# Reshaping a minibinder against a bacterial DUF309 protein

The target is a bacterial DUF309 domain-containing protein, possibly one domain of it: MSVQPPFDPAAAHRWFSGDFFNRVWEYLEKNDRSCEDSEKMLSLAHASLAHWRLREDATPQNFSIGYWQVSRVYAVLGMAELAHRYGVLSLHAAENEPPFYRAYAHEAIARAAQVGGDDATRMEHLEKARALLDEIEDDEERALLEPDLSELAS

The starting binder has 79 residues: MDKFFDSVVNLIFRKTKFKSKQEVFDKVLSIFEKAYENGSDDLDDDLFSLIDYDDDNNMFLFFLLYKAYKRYKKEKEKK

Predicted starting complex, target first:
Amino acid sequence: MSVQPPFDPAAAHRWFSGDFFNRVWEYLEKNDRSCEDSEKMLSLAHASLAHWRLREDATPQNFSIGYWQVSRVYAVLGMAELAHRYGVLSLHAAENEPPFYRAYAHEAIARAAQVGGDDATRMEHLEKARALLDEIEDDEERALLEPDLSELAS
Amino acid sequence: MDKFFDSVVNLIFRKTKFKSKQEVFDKVLSIFEKAYENGSDDLDDDLFSLIDYDDDNNMFLFFLLYKAYKRYKKEKEKK
Repeated sequence: MSVQPPFDPAAAHRWFSGDFFNRVWEYLEKNDRSCEDSEKMLSLAHASLAHWRLREDATPQNFSIGYWQVSRVYAVLGMAELAHRYGVLSLHAAENEPPFYRAYAHEAIARAAQVGGDDATRMEHLEKARALLDEIEDDEERALLEPDLSELAS
Repeated sequence: MDKFFDSVVNLIFRKTKFKSKQEVFDKVLSIFEKAYENGSDDLDDDLFSLIDYDDDNNMFLFFLLYKAYKRYKKEKEKK
């Protein structure tokens, strides 16, 4: 008989996948992030992703967003190759999802390229994200995505 | 008013059971004002209260609310 934890592991995965994901944003948007803040941010993003992987009900949208967050974390930490890797994983997860998610996956790849000084890749994926932006029917979603793409244009 | 902020409020209203956009607007502003006055970059507890059910449906909303708060802070600094 296997040892049972004093809690429901499935409920814990459901809780912490979202909870840790949501806690990353405080650090990501923080001015003057300390080294300790950076390690917390990285830990939370990966822990969230691990919980998503252990949920039986996780969806492609969950992974698209989770990989995108990890990509963004690596980008703000200046780690272009890792940011790119997770941007690509986000894009693969978003393959059959609405254009909003696919556009943000391309944004992640473009942002990783910007960190790495790869202007050709940045512009290629920025163009793809803009084409998908035009396919987004929801005016609010377009308004939310557009500023992020504008940051990448120069 | 900032179009980005209005878009976030509209999205929250569509994804939640609040009775009006004005109620969402007022709650978000209250959260931002409280955090700003306290010199805090941590909105988590208040945002968990604002979006108080389903942990999956609202993953993107925290991202958007933190971006809106960053814009709110910039606007307050100009004044």

The site is mostly helical. The binder's fourth helix lies against the target's Phe21, Trp25, Trp52, Ile65, Trp68 and Phe100. Its first helix meets the target's Glu140 and Leu144, and its third approaches Arg23 and Glu26.

Every structure and effect described here is computed rather than measured. Each candidate is made from, and compared with, the best design so far, called the parent.

## Candidate 1

The binder's Tyr53, a loop residue with no steady contact, goes to Pro, and Leu64, resting on the target's Leu144, goes to Phe. The pair is predicted to be highly favorable for binding and becomes the parent.

Phe64 keeps Leu144 and adds the target's Phe100 and Tyr104, while Pro53 only grazes the surface. The ring probably fills an aromatic patch beyond leucine's reach, though proline may also help by stiffening the loop.

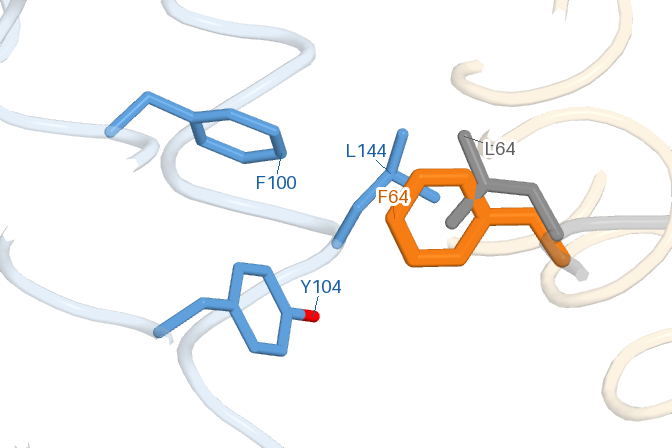
Leu64 to Phe beside the target's Phe100, Tyr104 and Leu144, with the old side chain gray, the new one orange and target residues blue. The close-ups each come from a single predicted structure, whose polar contacts are dashed; only those that persist from model to model count as bonds in the text.

## Candidate 2

Phe4, against the target's Leu144 and Pro147, becomes Tyr, as does Asp44, near the target's Glu26. Here's what the swaps do in the model: they raise affinity, and both carry forward.

Tyr4 keeps the same partners. Tyr44 hydrogen-bonds to the target's Asp19 and lies against Asn22 and Arg23. Trading charge repulsion for these contacts plausibly helps.

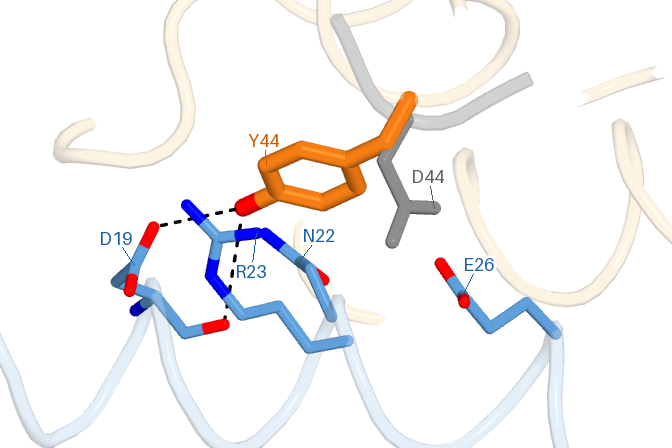
Asp44 to Tyr, with the target's Asp19, Asn22, Arg23 and Glu26.

## Candidate 3

Asp56 goes to Pro and Phe60 to Met. The aspartate touches the target's Trp52 and pairs with Arg55, close to the like-charged Asp57; the ring contacts Ile65, Trp68, Phe100, Tyr101 and Tyr104. Following these swaps, predicted binding is essentially unaltered, and the parent stays.

Pro56 sheds both salt bridge and repulsion, and its backbone hydrogen-bonds to the target's Asn62. Met60 keeps every partner except Tyr101. Gains and losses may cancel.

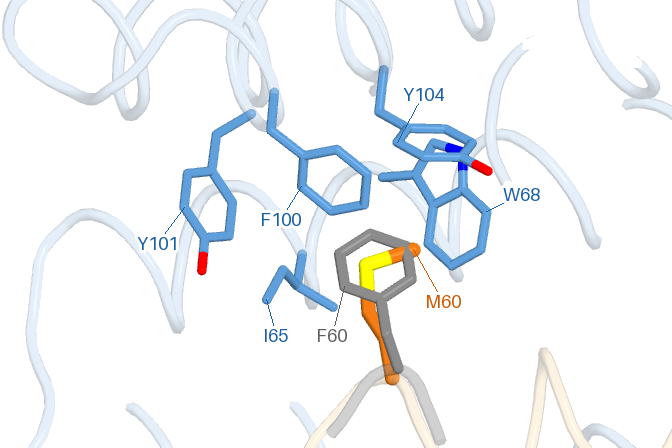
Phe60 to Met among the target's Ile65, Trp68, Phe100, Tyr101 and Tyr104.

## Candidate 4

Methionine replaces both Phe64, on the target's Phe100, Tyr104 and Leu144, and Tyr66, on its Trp25 and Glu26. This is predicted to be highly unfavorable for binding.

Met64 retains only Leu144, and Met66 only Trp25. Flexible chains apparently cover less of this surface than flat rings do.

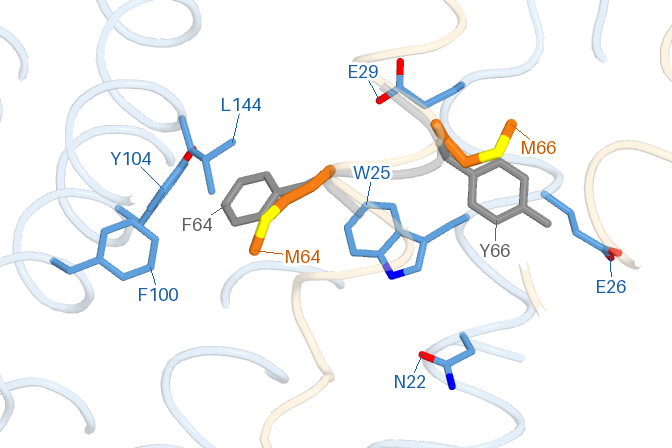
Tyr66 and Phe64 to Met, with the target's Trp25, Glu26, Phe100, Tyr104 and Leu144.

## Candidate 5

Ser7, which hydrogen-bonds to the target's Glu140 and touches Leu144, becomes Asn. Asp56, paired with the target's Arg55, becomes Gln. In the model, these swaps lower affinity.

Asn7 loses the hydrogen bond, while Gln56 trades its salt bridge for hydrogen bonds to the target's Asn62 and the Asp57 backbone. The new bonds seemingly fail to repay the losses.

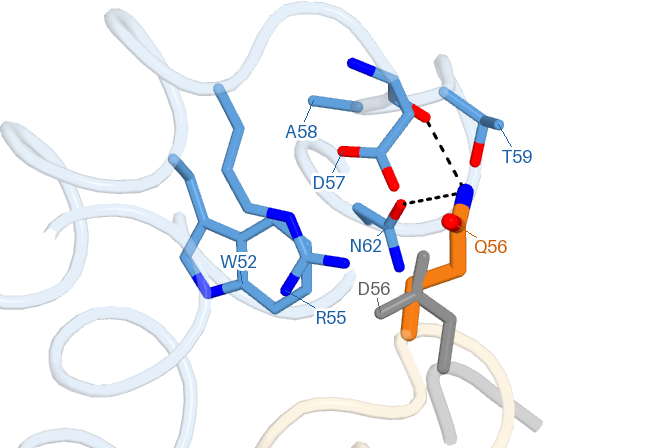
Asp56 to Gln near the target's Trp52, Arg55, Asp57 and Asn62.

## Candidate 6

Phe60 goes to Gly and Phe64 to Trp, changing both rings that meet the target's Phe100 and Tyr104. Following these swaps, predicted binding is reduced.

Trp64 preserves the old contacts and adds a hydrogen bond to Tyr104, but Gly60 merely brushes the target's Phe21. The vacated space is the likelier cost, and glycine also tends to destabilize helices.

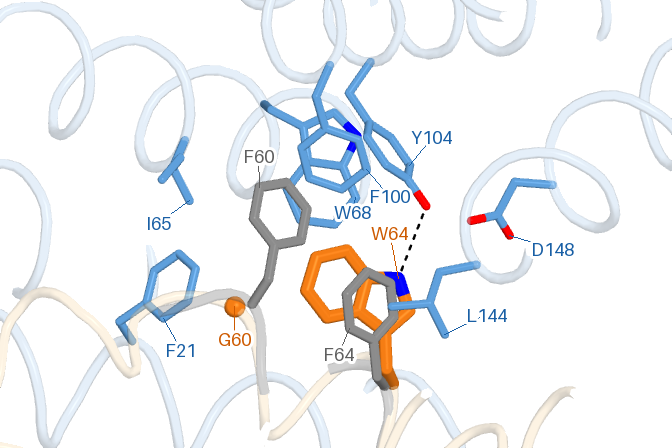
Phe64 to Trp and Phe60 to Gly, with the target's Phe21, Trp68, Phe100 and Tyr104.

## Candidate 7

Phe63, against the target's Trp25, Trp68 and Arg72, becomes Ala, and its neighbor Phe64 becomes Val. The pair is computed to be very unfavorable for binding.

Ala63 reaches only the target's Trp25, and Val64 only Leu144. The binder's first helix loses contacts too, suggesting that these rings help seat the whole interface.

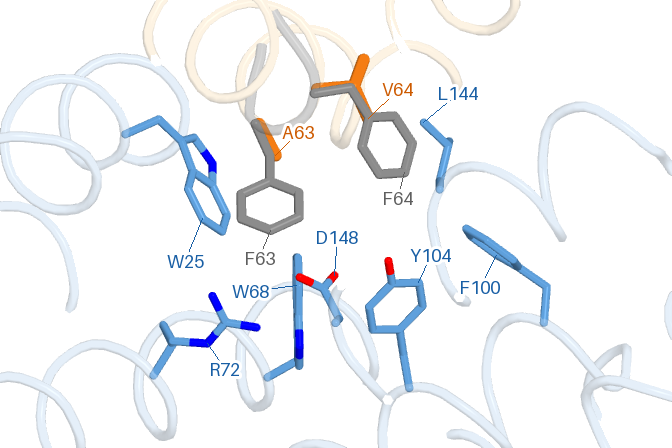
Phe63 to Ala and Phe64 to Val, with the target's Trp25, Trp68, Tyr104 and Leu144.

## Candidate 8

Tyr4, on the target's Leu144 and Pro147, returns to Phe. Leu11, grazing Leu144, also becomes Phe, and Phe63, on the target's Trp25 and Trp68, becomes Arg. Here's the modelled effect: affinity falls sharply.

Arg63 pairs with the target's Asp148 but brings positive charge near Arg72. Phe11 meets the target's Glu140, which loses its hydrogen bonds from the binder's Ser7 and Asn10, and Phe4 has no steady contact. Repulsion and a disturbed first helix may both contribute.

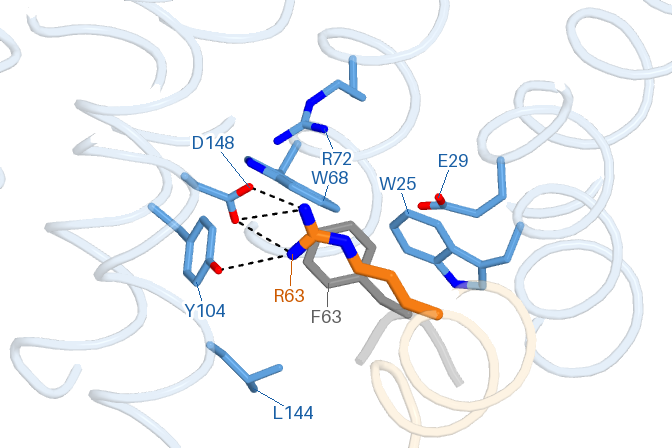
Phe63 to Arg among the target's Trp25, Trp68, Arg72 and Asp148.

## Candidate 9

Tyr4 goes to Arg, Tyr44 to Leu and Asp56 to Glu. Their old partners include the target's Pro147, Asp19 and Arg55, respectively. Following the three swaps, predicted binding is greatly reduced.

Arg4 gains a salt bridge to the target's Asp148, but Leu44 loses the Asp19 hydrogen bonds and Glu56 lets go of Trp52 and Arg55. Keeping a charge evidently does not guarantee keeping the fit.

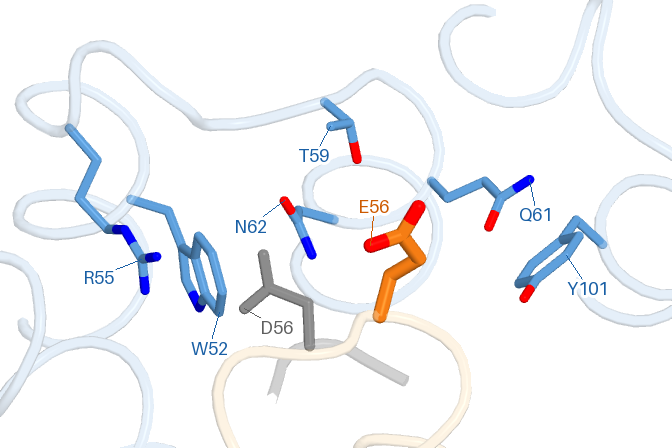
Asp56 to Glu near the target's Trp52, Arg55 and Asn62.

## Candidate 10

Ser7, beside the target's Glu140 and Leu144, becomes Trp, and Tyr69, with no steady contact, becomes Asn. The pair is predicted to be strongly unfavorable for binding.

The model cannot place this binder reliably, so its contacts cannot explain the result. Tryptophan may simply be too bulky here.

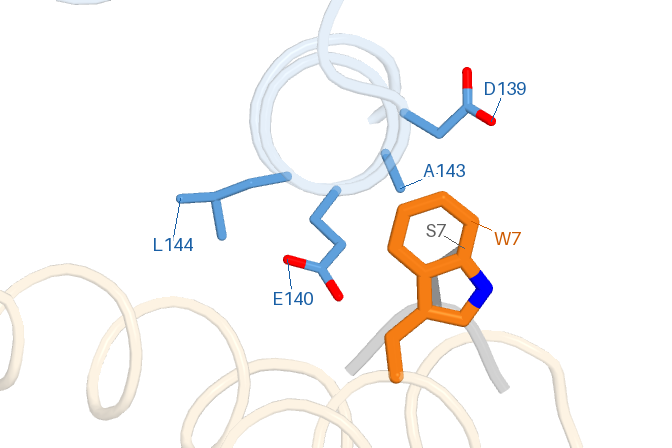
Ser7 to Trp, with the target's Glu140, Ala143 and Leu144.

## Candidate 11

Phe60 and Phe63, which both touch the target's Trp68, each become Met. Here's what that is expected to do: lower affinity.

Most contacts survive, but Met60 loses the target's Tyr101, and Met63 exchanges Arg72 for Tyr104. Since Met60 was tolerated alongside Pro56, either position 63 needs its ring more or proline had masked a cost.

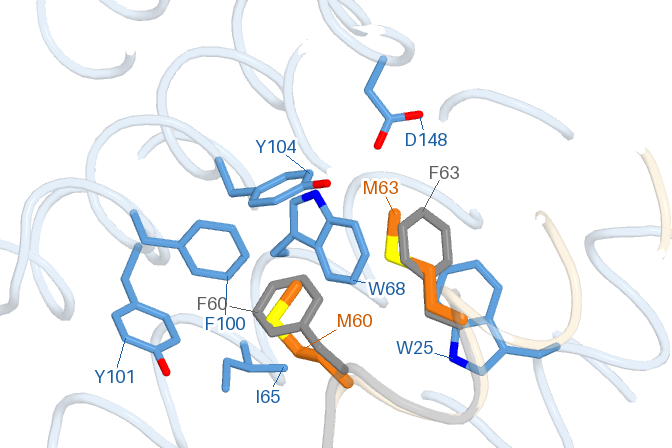
Phe60 and Phe63 to Met around the target's Trp25, Trp68, Tyr101 and Tyr104.

## Candidate 12

Phe48, on the target's Trp15, goes to Val. Lys67, paired with the target's Asp148 and near Arg72, goes to Ile, and Lys70, grazing Glu29, goes to Arg. Afterward, computed binding is much reduced.

Val48 has no steady contact, and Ile67 meets the target's Tyr104. Arg70 takes over Asp148 but sits near the target's Arg72 and Arg111. Lost packing and crowded positive charges are both plausible costs.

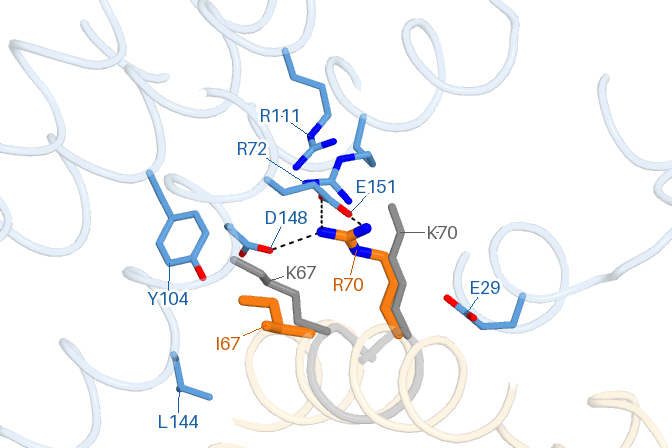
Lys70 to Arg and Lys67 to Ile near the target's Arg72, Tyr104, Arg111 and Asp148, with the old binder laid onto the new pose.

## Candidate 13

Phe64, on the target's aromatic patch, becomes Lys, and Tyr69, off the interface, becomes Asp. These swaps are predicted to be highly unfavorable for binding.

Lys64 keeps only the target's Leu144, and Asp69 finds no steady partner. A charged chain probably suits this nonpolar spot poorly, although losing Tyr69 could also affect the binder's fold.

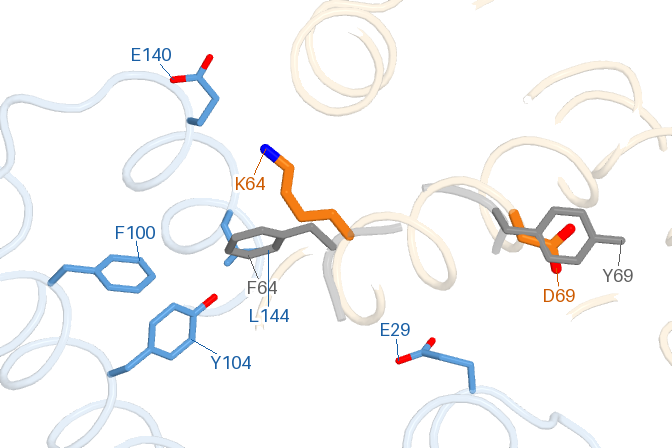
Phe64 to Lys and Tyr69 to Asp, with the target's Phe100, Tyr104 and Leu144.

## Candidate 14

Tyr44, bonded to the target's Asp19, goes to Asn; Phe62, on Asn22, goes to Gln; and Phe63, on Trp25, Trp68 and Arg72, goes to Val. In the model, affinity drops steeply.

Asn44 hardly reaches the target, and Val63 exchanges Arg72 for Phe21. Gln62 hydrogen-bonds to the target's Asn22, apparently too little to offset three missing rings.

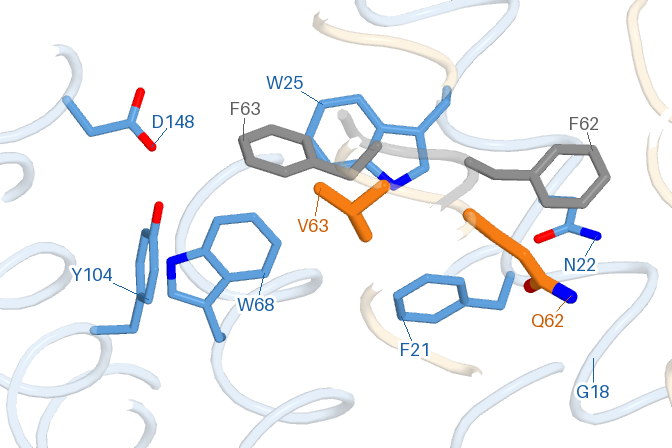
Phe63 to Val and Phe62 to Gln near the target's Phe21, Asn22, Trp25 and Trp68.

## Candidate 15

Pro53 becomes Glu and Phe62 becomes Tyr, both near the target's Asn22, while Phe64, on Phe100, Tyr104 and Leu144, becomes Asn. Following these swaps, predicted binding is greatly reduced.

Glu53 has no steady partner, Tyr62 makes only glancing contact, and Asn64 keeps just Leu144. Uncovering the aromatic patch is again a likely cost.

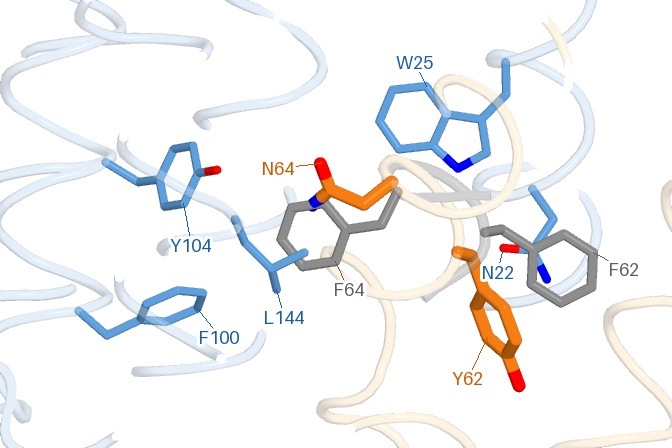
Phe64 to Asn and Phe62 to Tyr, with the target's Asn22, Phe100, Tyr104 and Leu144.

## Candidate 16

Ser7 goes to Ala and Tyr44 to Ile, replacing hydroxyl-bearing residues that bond to the target's Glu140 and Asp19, respectively. The pair is predicted to be unfavorable for binding.

Ala7 still touches Glu140 and Leu144, while Ile44 contacts only the target's Glu26. Neither side chain can hydrogen-bond, which may explain the decline.

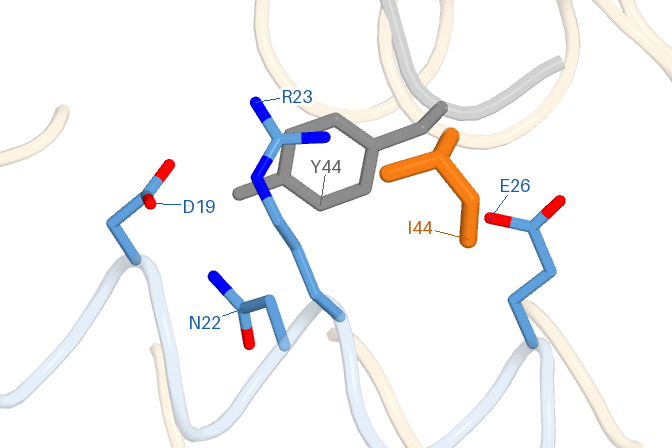
Tyr44 to Ile near the target's Asp19, Asn22, Arg23 and Glu26.

## Candidate 17

Phe62, on the target's Asn22, becomes Gln, and Lys70, just reaching Glu29, becomes Phe. Here's the computed effect: affinity goes down.

Both new residues rest against those same partners, and the binder's Phe63 loses the target's Arg72. These modest contact changes offer no clear explanation.

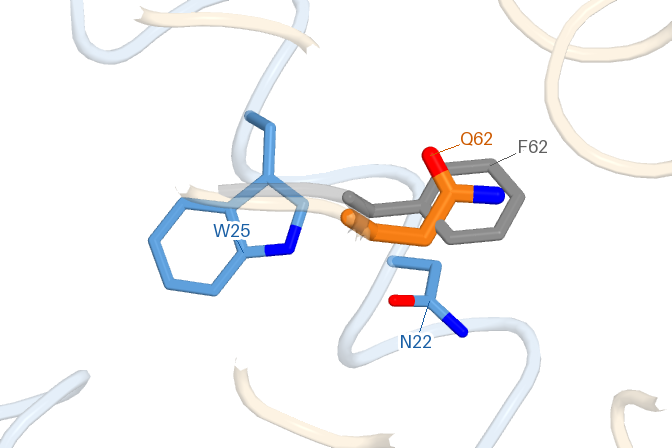
Phe62 to Gln beside the target's Asn22 and Trp25.

## Candidate 18

Phe60 and Phe64, sharing the target's Phe100 and Tyr104, both go to Leu. Lys67, paired with the target's Asp148, goes to Arg. Following these swaps, modelled binding is sharply reduced.

Arg67 preserves the salt bridge, but Leu60 keeps only the target's Ile65 and Phe100, and Leu64 only Leu144. Being hydrophobic seems insufficient without the reach to cover the patch.

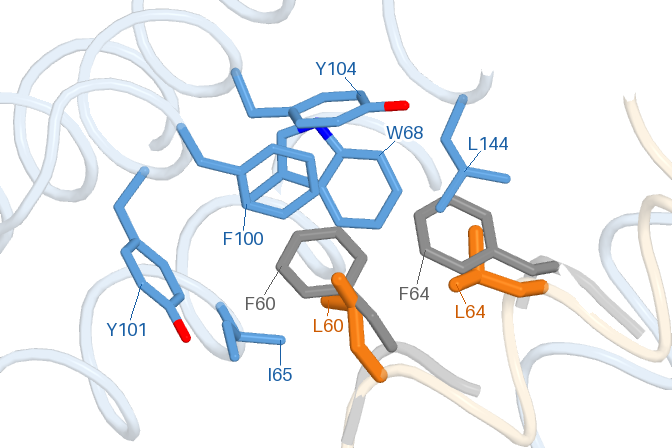
Phe60 and Phe64 to Leu among the target's Ile65, Trp68, Phe100, Tyr104 and Leu144.

## Candidate 19

Asp54, on the target's Trp15, becomes Asn; Asp56, paired with Arg55, becomes Pro; and Phe63, on Trp25, Trp68 and Arg72, becomes Tyr. The combination is predicted to be favorable for binding, and all three swaps are kept.

Tyr63 holds both tryptophans, adds the target's Phe21 and hydrogen-bonds to Arg72 and Asp148. An uncharged hydroxyl plausibly suits that oppositely charged pair. Asn54 bonds to the target's Arg14 and Arg55, and the Pro56 backbone to Asn62. Meanwhile, the binder's Tyr44 shifts its hydrogen bond from the target's Asp19 to Glu29. No single swap can take the credit.

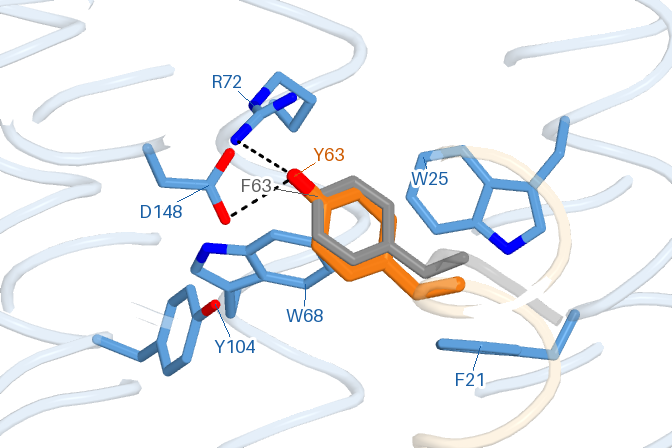
Phe63 to Tyr among the target's Phe21, Trp25, Trp68, Arg72 and Asp148.

## What this target wants

Candidate 19 is the best design overall, with a confidently modelled interface and predicted binding far better than the start: MDKYFDSVVNLIFRKTKFKSKQEVFDKVLSIFEKAYENGSDDLYDDLFSLIDPNDPNNMFLFYFLYKAYKRYKKEKEKK

It carries Tyr4, Tyr44, Pro53, Asn54, Pro56, Tyr63 and Phe64 as its changes.

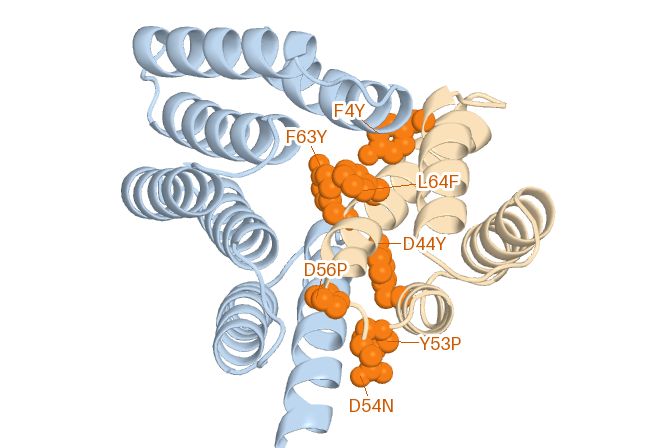
The final complex, with the target pale blue, the binder pale orange and side chains that differ from the start as orange spheres.

The predictions favor an aromatic face on the binder's fourth helix. Position 64 has the most consistent evidence: only Phe and Trp reach the target's Phe100 and Tyr104. Position 63 suits a ring against the target's Trp25 and Trp68, with tyrosine also reaching its charged neighbors. Position 60 suits Phe, though Met is tolerated in one combination. The binder's Met59, Phe62 and Tyr66 complete this face.

Around it, the predictions favor tyrosine at 44 for packing and hydrogen bonding, small polar Ser7 by the target's Glu140, and Lys67 opposite Asp148. They also favor an uncharged Pro53, Asn54 and Pro56, with backbone hydrogen bonds to the target.

Since every swap comes in combination, the warnings are inferences: avoid small, aliphatic or charged residues at 63 and 64, an emptied position 60, bulk at 7, and extra positive charge near the target's Arg72. In these models, a new salt bridge does not make up for lost aromatic packing.